The starting design is an 84-residue minibinder that lays two helices against a radical SAM protein from the TACK group, possibly a single domain of it.

Target: MGTGERWSVGPDVVRLARKLALGCRLYFSGDALNSEGRKLFEEMARKLIYEHPELKGVVTRARRNPTLCNVLKVLERVLGEEAEKLVREGVEGPYAW

Starting design: SELEKELRKTKQAIQLVLKNHLIVVNTHKIVKKKLNKAQKAGDEEAAAKAEAIMEKLKQKGAKLKDIRIKLSEEKAKVRAAMAQ

Computed backbone of the complex, before any changes:
Amino acid sequence: MGTGERWSVGPDVVRLARKLALGCRLYFSGDALNSEGRKLFEEMARKLIYEHPELKGVVTRARRNPTLCNVLKVLERVLGEEAEKLVREGVEGPYAW
Amino acid sequence: SELEKELRKTKQAIQLVLKNHLIVVNTHKIVKKKLNKAQKAGDEEAAAKAEAIMEKLKQKGAKLKDIRIKLSEEKAKVRAAMAQ
């Protein structure tokens, strides 16, 4: 894959996505985003939609119902296969701030 | 295809296990706060009960991780088969 196409997702969006994934213990209550998680998700989502308007659908579904499953679908669009690995680390790891 | 269906089911199973594990971790945090409160109050019975619950939650988390590892291995096998 060409470097330009892969790197078109802005570094701020990537950073916020990684923070949300690794911080699942901080940002979820039960299986859905808590208040702080919704703030972080929204900051990431606004920047993501600005860069990639075609992702509005997947983002809207997560906004409406911010379960781990729906949020992870958005994270996969930003981070690819790394998204599941980071969430796994955030849930299973001893501490993954 | 049959492999695509199997991959989707395995990915969904991994997500369910991670969701349940996250709930266990969050419940452990709540019980930890109860343990700290009981210790500060000198309530030995409440402290022992909280510690027992925390131990069971840790064991459940370990079992969920074991299941997730097996599911990740299954997912890798399905992806390898799809690459044939």

On the binder's first helix, L18 rests against target R88 and E92, while L22 sits among target C24, R25, F28 and V91. Binder N26 and K29 hydrogen-bond to the target backbone at F28 and R25. The second helix supplies salt bridges, from R68, K75 and R79 to target E92, E84 and E81 respectively. Every structure and binding outcome here is computed, not measured. Each mutant is built on the running best and compared with it.

Binding with I23A/E74K is predicted to hold. Alanine gives up the isoleucine's contact with target G30, and position 74 stays clear of the target with either charge. Neither side chain seems essential, and the starting design remains the running best.

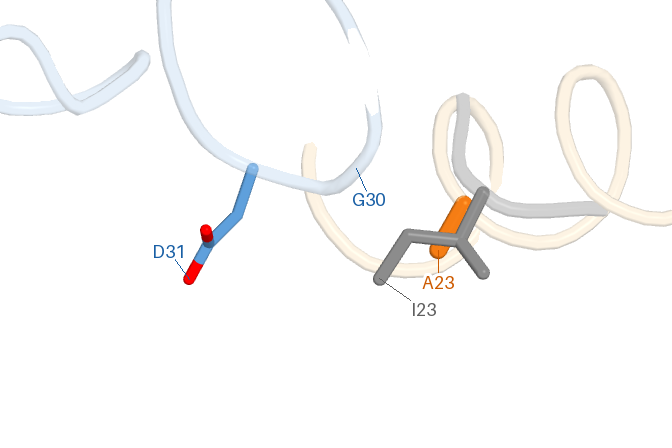
I23A near target G30 and D31, with the old side chain gray, the new one orange and target residues blue. These views use one predicted model apiece and draw its polar contacts as dashes; a bond that most other predictions lack is treated as absent in the text.

Under the V25L/R68I variant, the predicted interaction is strongly disfavoured. L25 keeps its contact with target R25 and also reaches V91. I68 still lies against target R88 but cannot form the salt bridge to E92. Binder H21 also loses target E92, and L22 loses target R25. Either mutation could be responsible, and both are dropped.

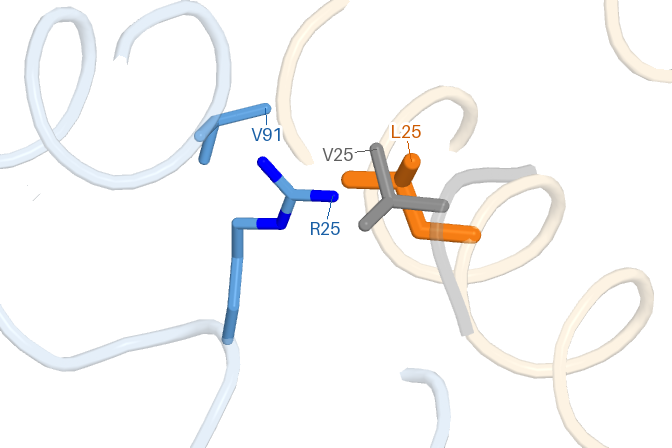
V25L beside target R25 and V91.

What Q15N/R68K produces is much weaker predicted binding. The shorter N15 only grazes target C69 and L72, where glutamine rested on L72. K68 keeps the salt bridge to target E92, so a positive charge there is not enough to protect this pair. Lost reach at 15 or the loss of arginine's broad guanidinium group may matter.

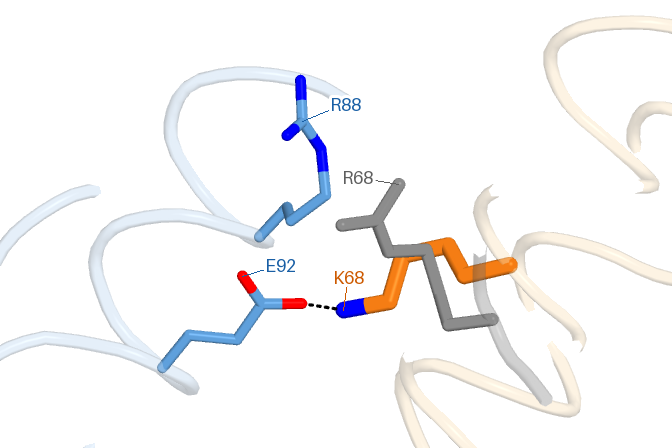
R68K with target R88 and E92.

With N26D/R68M in place, modelled binding is about the same as for the running best, which stays unchanged. D26 loses the hydrogen bond to the backbone of target F28. M68 loses the bridge to target E92 but stays against R88 without a like charge, and binder S72 gains a hydrogen bond to R88. These effects may offset one another, and the bridge is evidently dispensable in this combination.

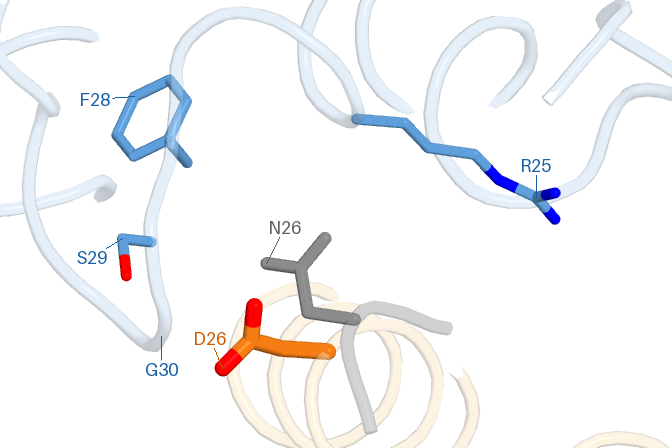
N26D by target R25, F28, S29 and G30.

Following L18E/I23A, the complex shows severely impaired predicted binding, and the binder can no longer be placed reliably. Since I23A was tolerated earlier, L18E is the likelier cause. Leucine lay along target R88 and E92, and a carboxylate there would probably be partly buried and close to the acid of E92.

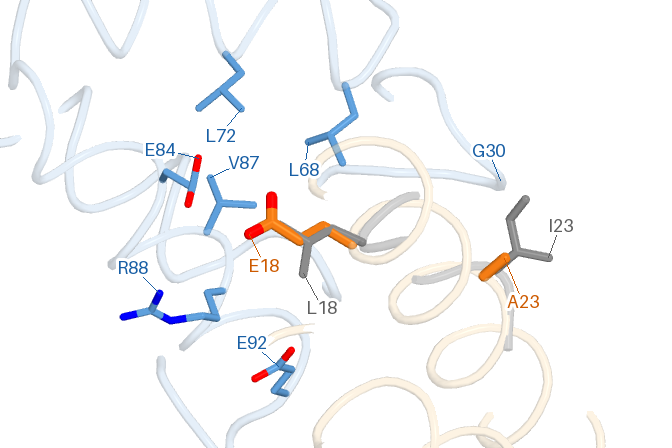
L18E/I23A laid onto the earlier design's pose, with target G30, R88, E92 and neighbouring residues.

Binding with Q15A/S72D is expected to stay level, so neither mutation is kept. A15 only brushes target L68, C69 and L72. D72 turns the serine's faint contact with target R88 into a salt bridge, but brings its charge near target E84. Shortening position 15 is tolerated here, which casts some suspicion on R68K in the Q15N/R68K mutant.

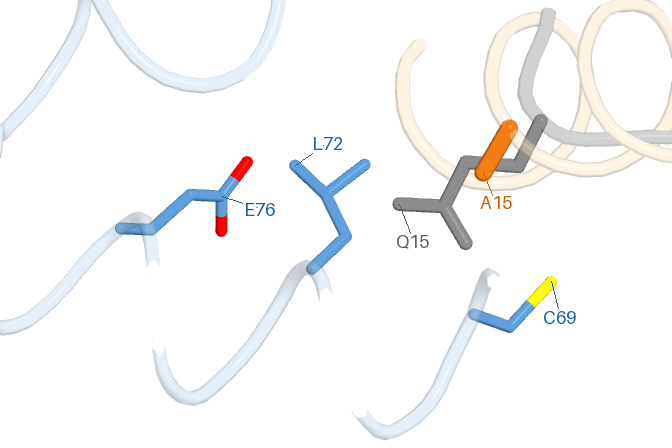
Q15A facing target C69, L72 and E76.

Under the R68K/K75R variant, the modelled interaction is heavily disfavoured. K68 still bridges to target E92, R75 still bridges to target E84, and binder K11 even gains a bridge to target E76. The contacts do not explain the drop, though both mutants carrying R68K have now fared badly.

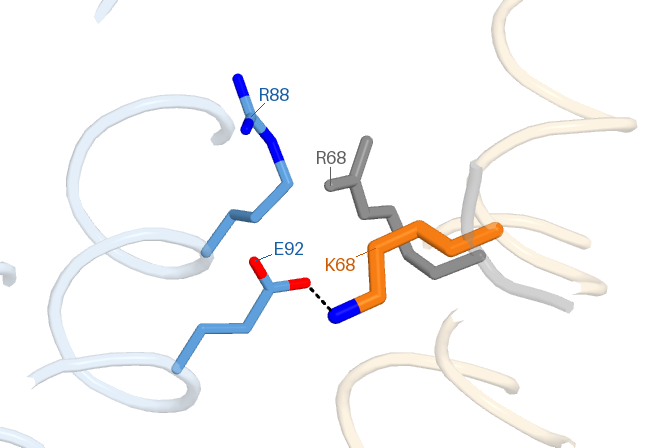
R68K alongside target R88 and E92.

What R68F/R79Y produces is weaker computed binding. F68 lies against target R88 with no bridge to E92, and Y79 replaces the salt bridge to target E81 with a hydrogen bond and side-chain contact. Binder K19 gains a bridge to target D31, while L22 and I23 lose target R25 and G30. Rigid rings may suit this charged surface less well than flexible arginines.

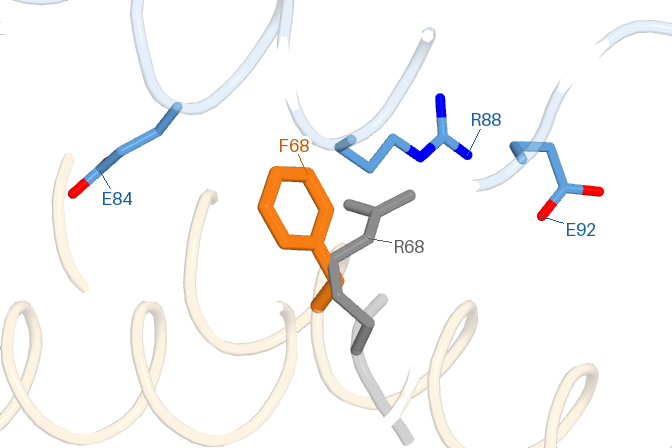
R68F near target E84, R88 and E92.

With Q15R/L16E in place, predicted binding is stronger than for the running best. R15 keeps the contact with target L72, extends along K73 and forms a salt bridge with E76, which plausibly outweighs the like charge of K73. E16 meets target C69, whereas leucine had no lasting contact. Binder K19 also settles against target L68 and C69, and K75 adds a bridge to target E81. The credit cannot be divided, and the pair becomes the running best.

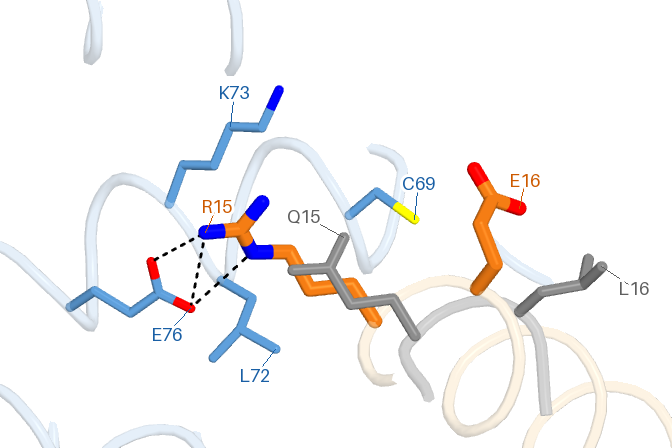
Q15R/L16E with target C69, L72, K73 and E76.

Following L22Q/R68L, predicted binding is sharply impaired. Q22 stays among target F28, L68 and V91 but loses C24, placing a polar amide in a largely hydrophobic pocket. Binder L68 touches target R88 without bridging to E92. Methionine also lacked that bridge and was tolerated, so L22Q is a reasonable suspect, although leucine at 68 may contribute.

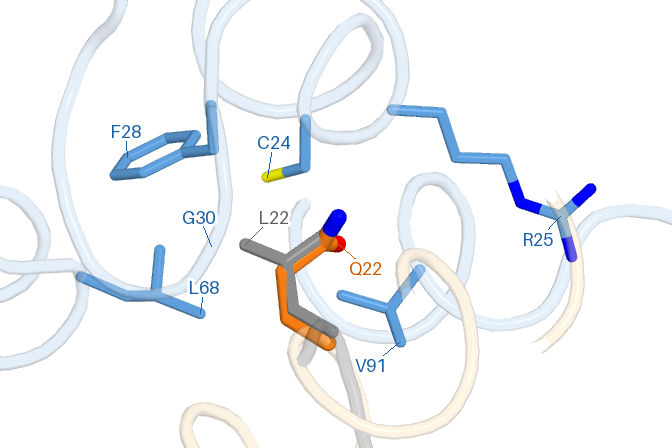
L22Q among target C24, R25, F28, G30, L68 and V91.

Binding with H28F/A46E is predicted to hold steady. H28 already lies against target W97 in the running best, and phenylalanine adds target Y95. Position 46 is away from the interface before and after. The extra aromatic contact brings no clear benefit, and the pair is not carried forward.

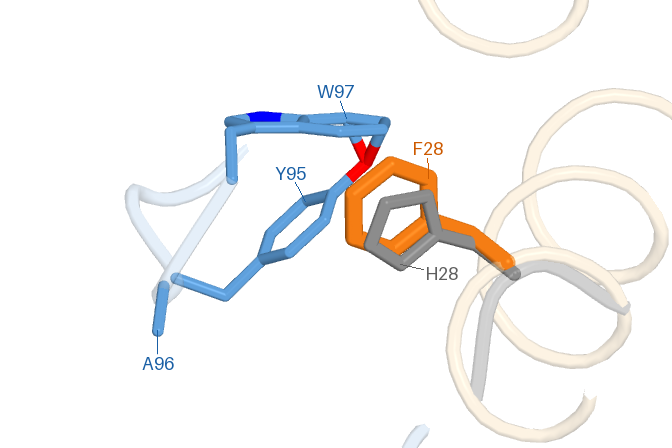
H28F beside target Y95, A96 and W97.

Under the L18R/K19M variant, the predicted interaction is strongly disfavoured, with no dependable bound arrangement. L18 lay against target R88, where arginine would add bulk and a like charge. K19 spanned target D31, L68 and C69, and methionine cannot complement the aspartate. Both charged replacements of L18 have now accompanied a collapse, though neither was made alone.

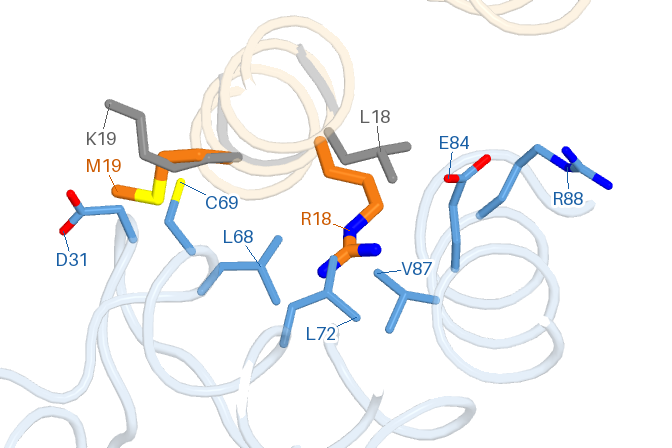
L18R/K19M laid onto the earlier design's pose, with target D31, L68, C69, R88 and nearby residues.

What K29E/K75R produces is essentially unaltered modelled binding, and neither is retained. E29 leaves the target, giving up lysine's hydrogen bond to the backbone of R25. R75 keeps the bridge to target E84 but loses E81. The tolerance of K75R here, albeit on a different background, points further toward R68K as the earlier liability.

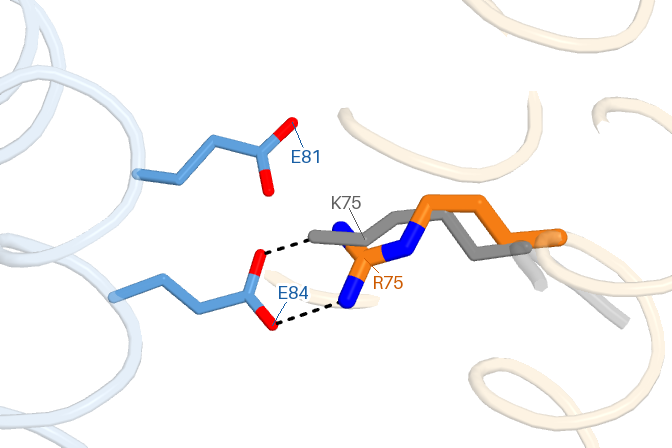
K75R with target E81 and E84.

With I23S/G61A in place, computed binding is stronger than for the running best. Isoleucine was resting on target D31, and serine only skims G30 and D31. A61 presents a methyl group to target W97, which glycine did not engage, and alanine generally stabilizes a helix as well. Binder R15, L18 and L22 pick up target C69, V91 and R25 respectively. The new W97 contact is a plausible source of the gain, and both mutations join the running best.

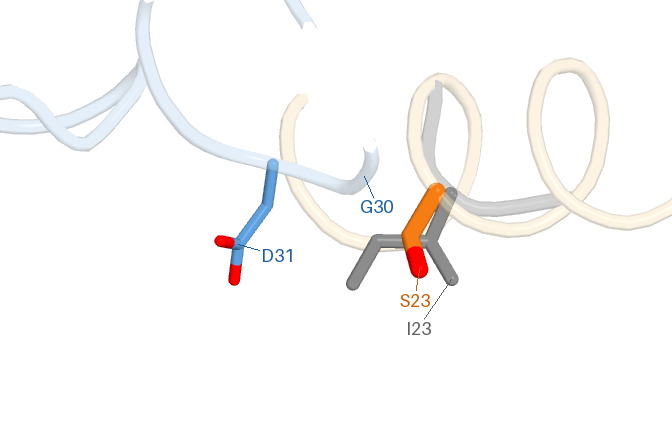
I23S next to target G30 and D31.

Following K19A/L22D, the complex shows greatly impaired predicted binding, and its geometry becomes uncertain. Alanine removes the long side chain that reached target D31, L68 and C69. Aspartate puts a charge where leucine nestled among target C24, R25, F28, L68 and V91. Burying it would probably be costly, in keeping with the L22Q mutant.

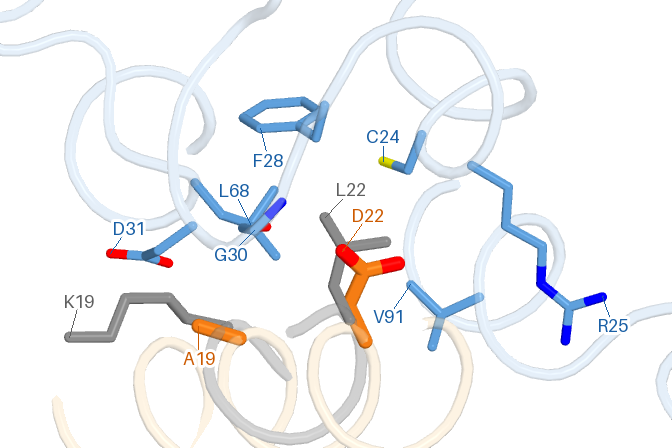
K19A/L22D with target C24, R25, F28, G30, D31, L68 and V91.

Binding with K19S/S23I is predicted to hold, leaving the running best in place. S19 hydrogen-bonds to target D31 and still touches L68, although both it and binder E16 are now out of contact with target C69. The restored I23 rests on target G30 and D31. Lysine therefore appears replaceable at 19, which shifts suspicion toward L18R and L22D in the earlier pairs. The result also fits A61 driving the last gain, without isolating it.

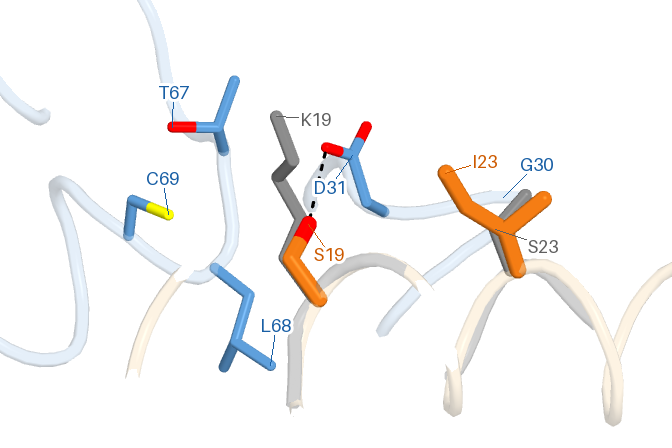
K19S/S23I by target G30, D31, T67, L68 and C69.

The best design overall carries Q15R/L16E/I23S/G61A. It is predicted to bind far better than the starting design, with a confidently modelled interface.

Final design: SELEKELRKTKQAIREVLKNHLSVVNTHKIVKKKLNKAQKAGDEEAAAKAEAIMEKLKQKAAKLKDIRIKLSEEKAKVRAAMAQ

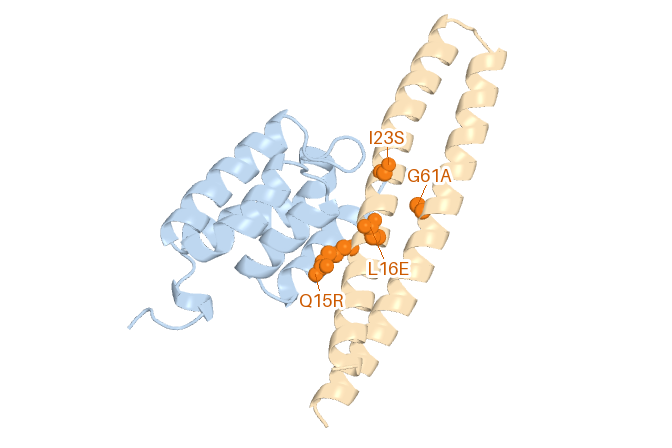
The final complex, with the target pale blue, the binder pale orange and side chains that differ from the start as orange spheres.

The predictions favour a hydrophobic centre on the binder's first helix: L18 against target R88, V91 and E92, and L22 in the pocket of target C24, R25, F28, L68 and V91. Every mutant with a charged or polar residue at either position fares much worse, though each includes a second mutation.

Around that centre, they favour R15 reaching across target L72 to E76, together with E16 at target C69. Position 19 accepts lysine or serine facing target D31, and position 23 tolerates small side chains. The target's Y95 and W97 offer a further surface, where binder V25 and H28 meet both rings and V24, K58 and A61 meet the tryptophan.

On the second helix, the favoured design sets R68, K75 and R79 against target E92, E84 and E81. Arginine is the safest choice at 68. Methionine is tolerated in one pairing, while lysine, isoleucine, leucine and phenylalanine appear only in mutants with weaker predicted binding. The predictions argue against polar groups in the hydrophobic centre, and against assuming that a swap is harmless because it preserves charge.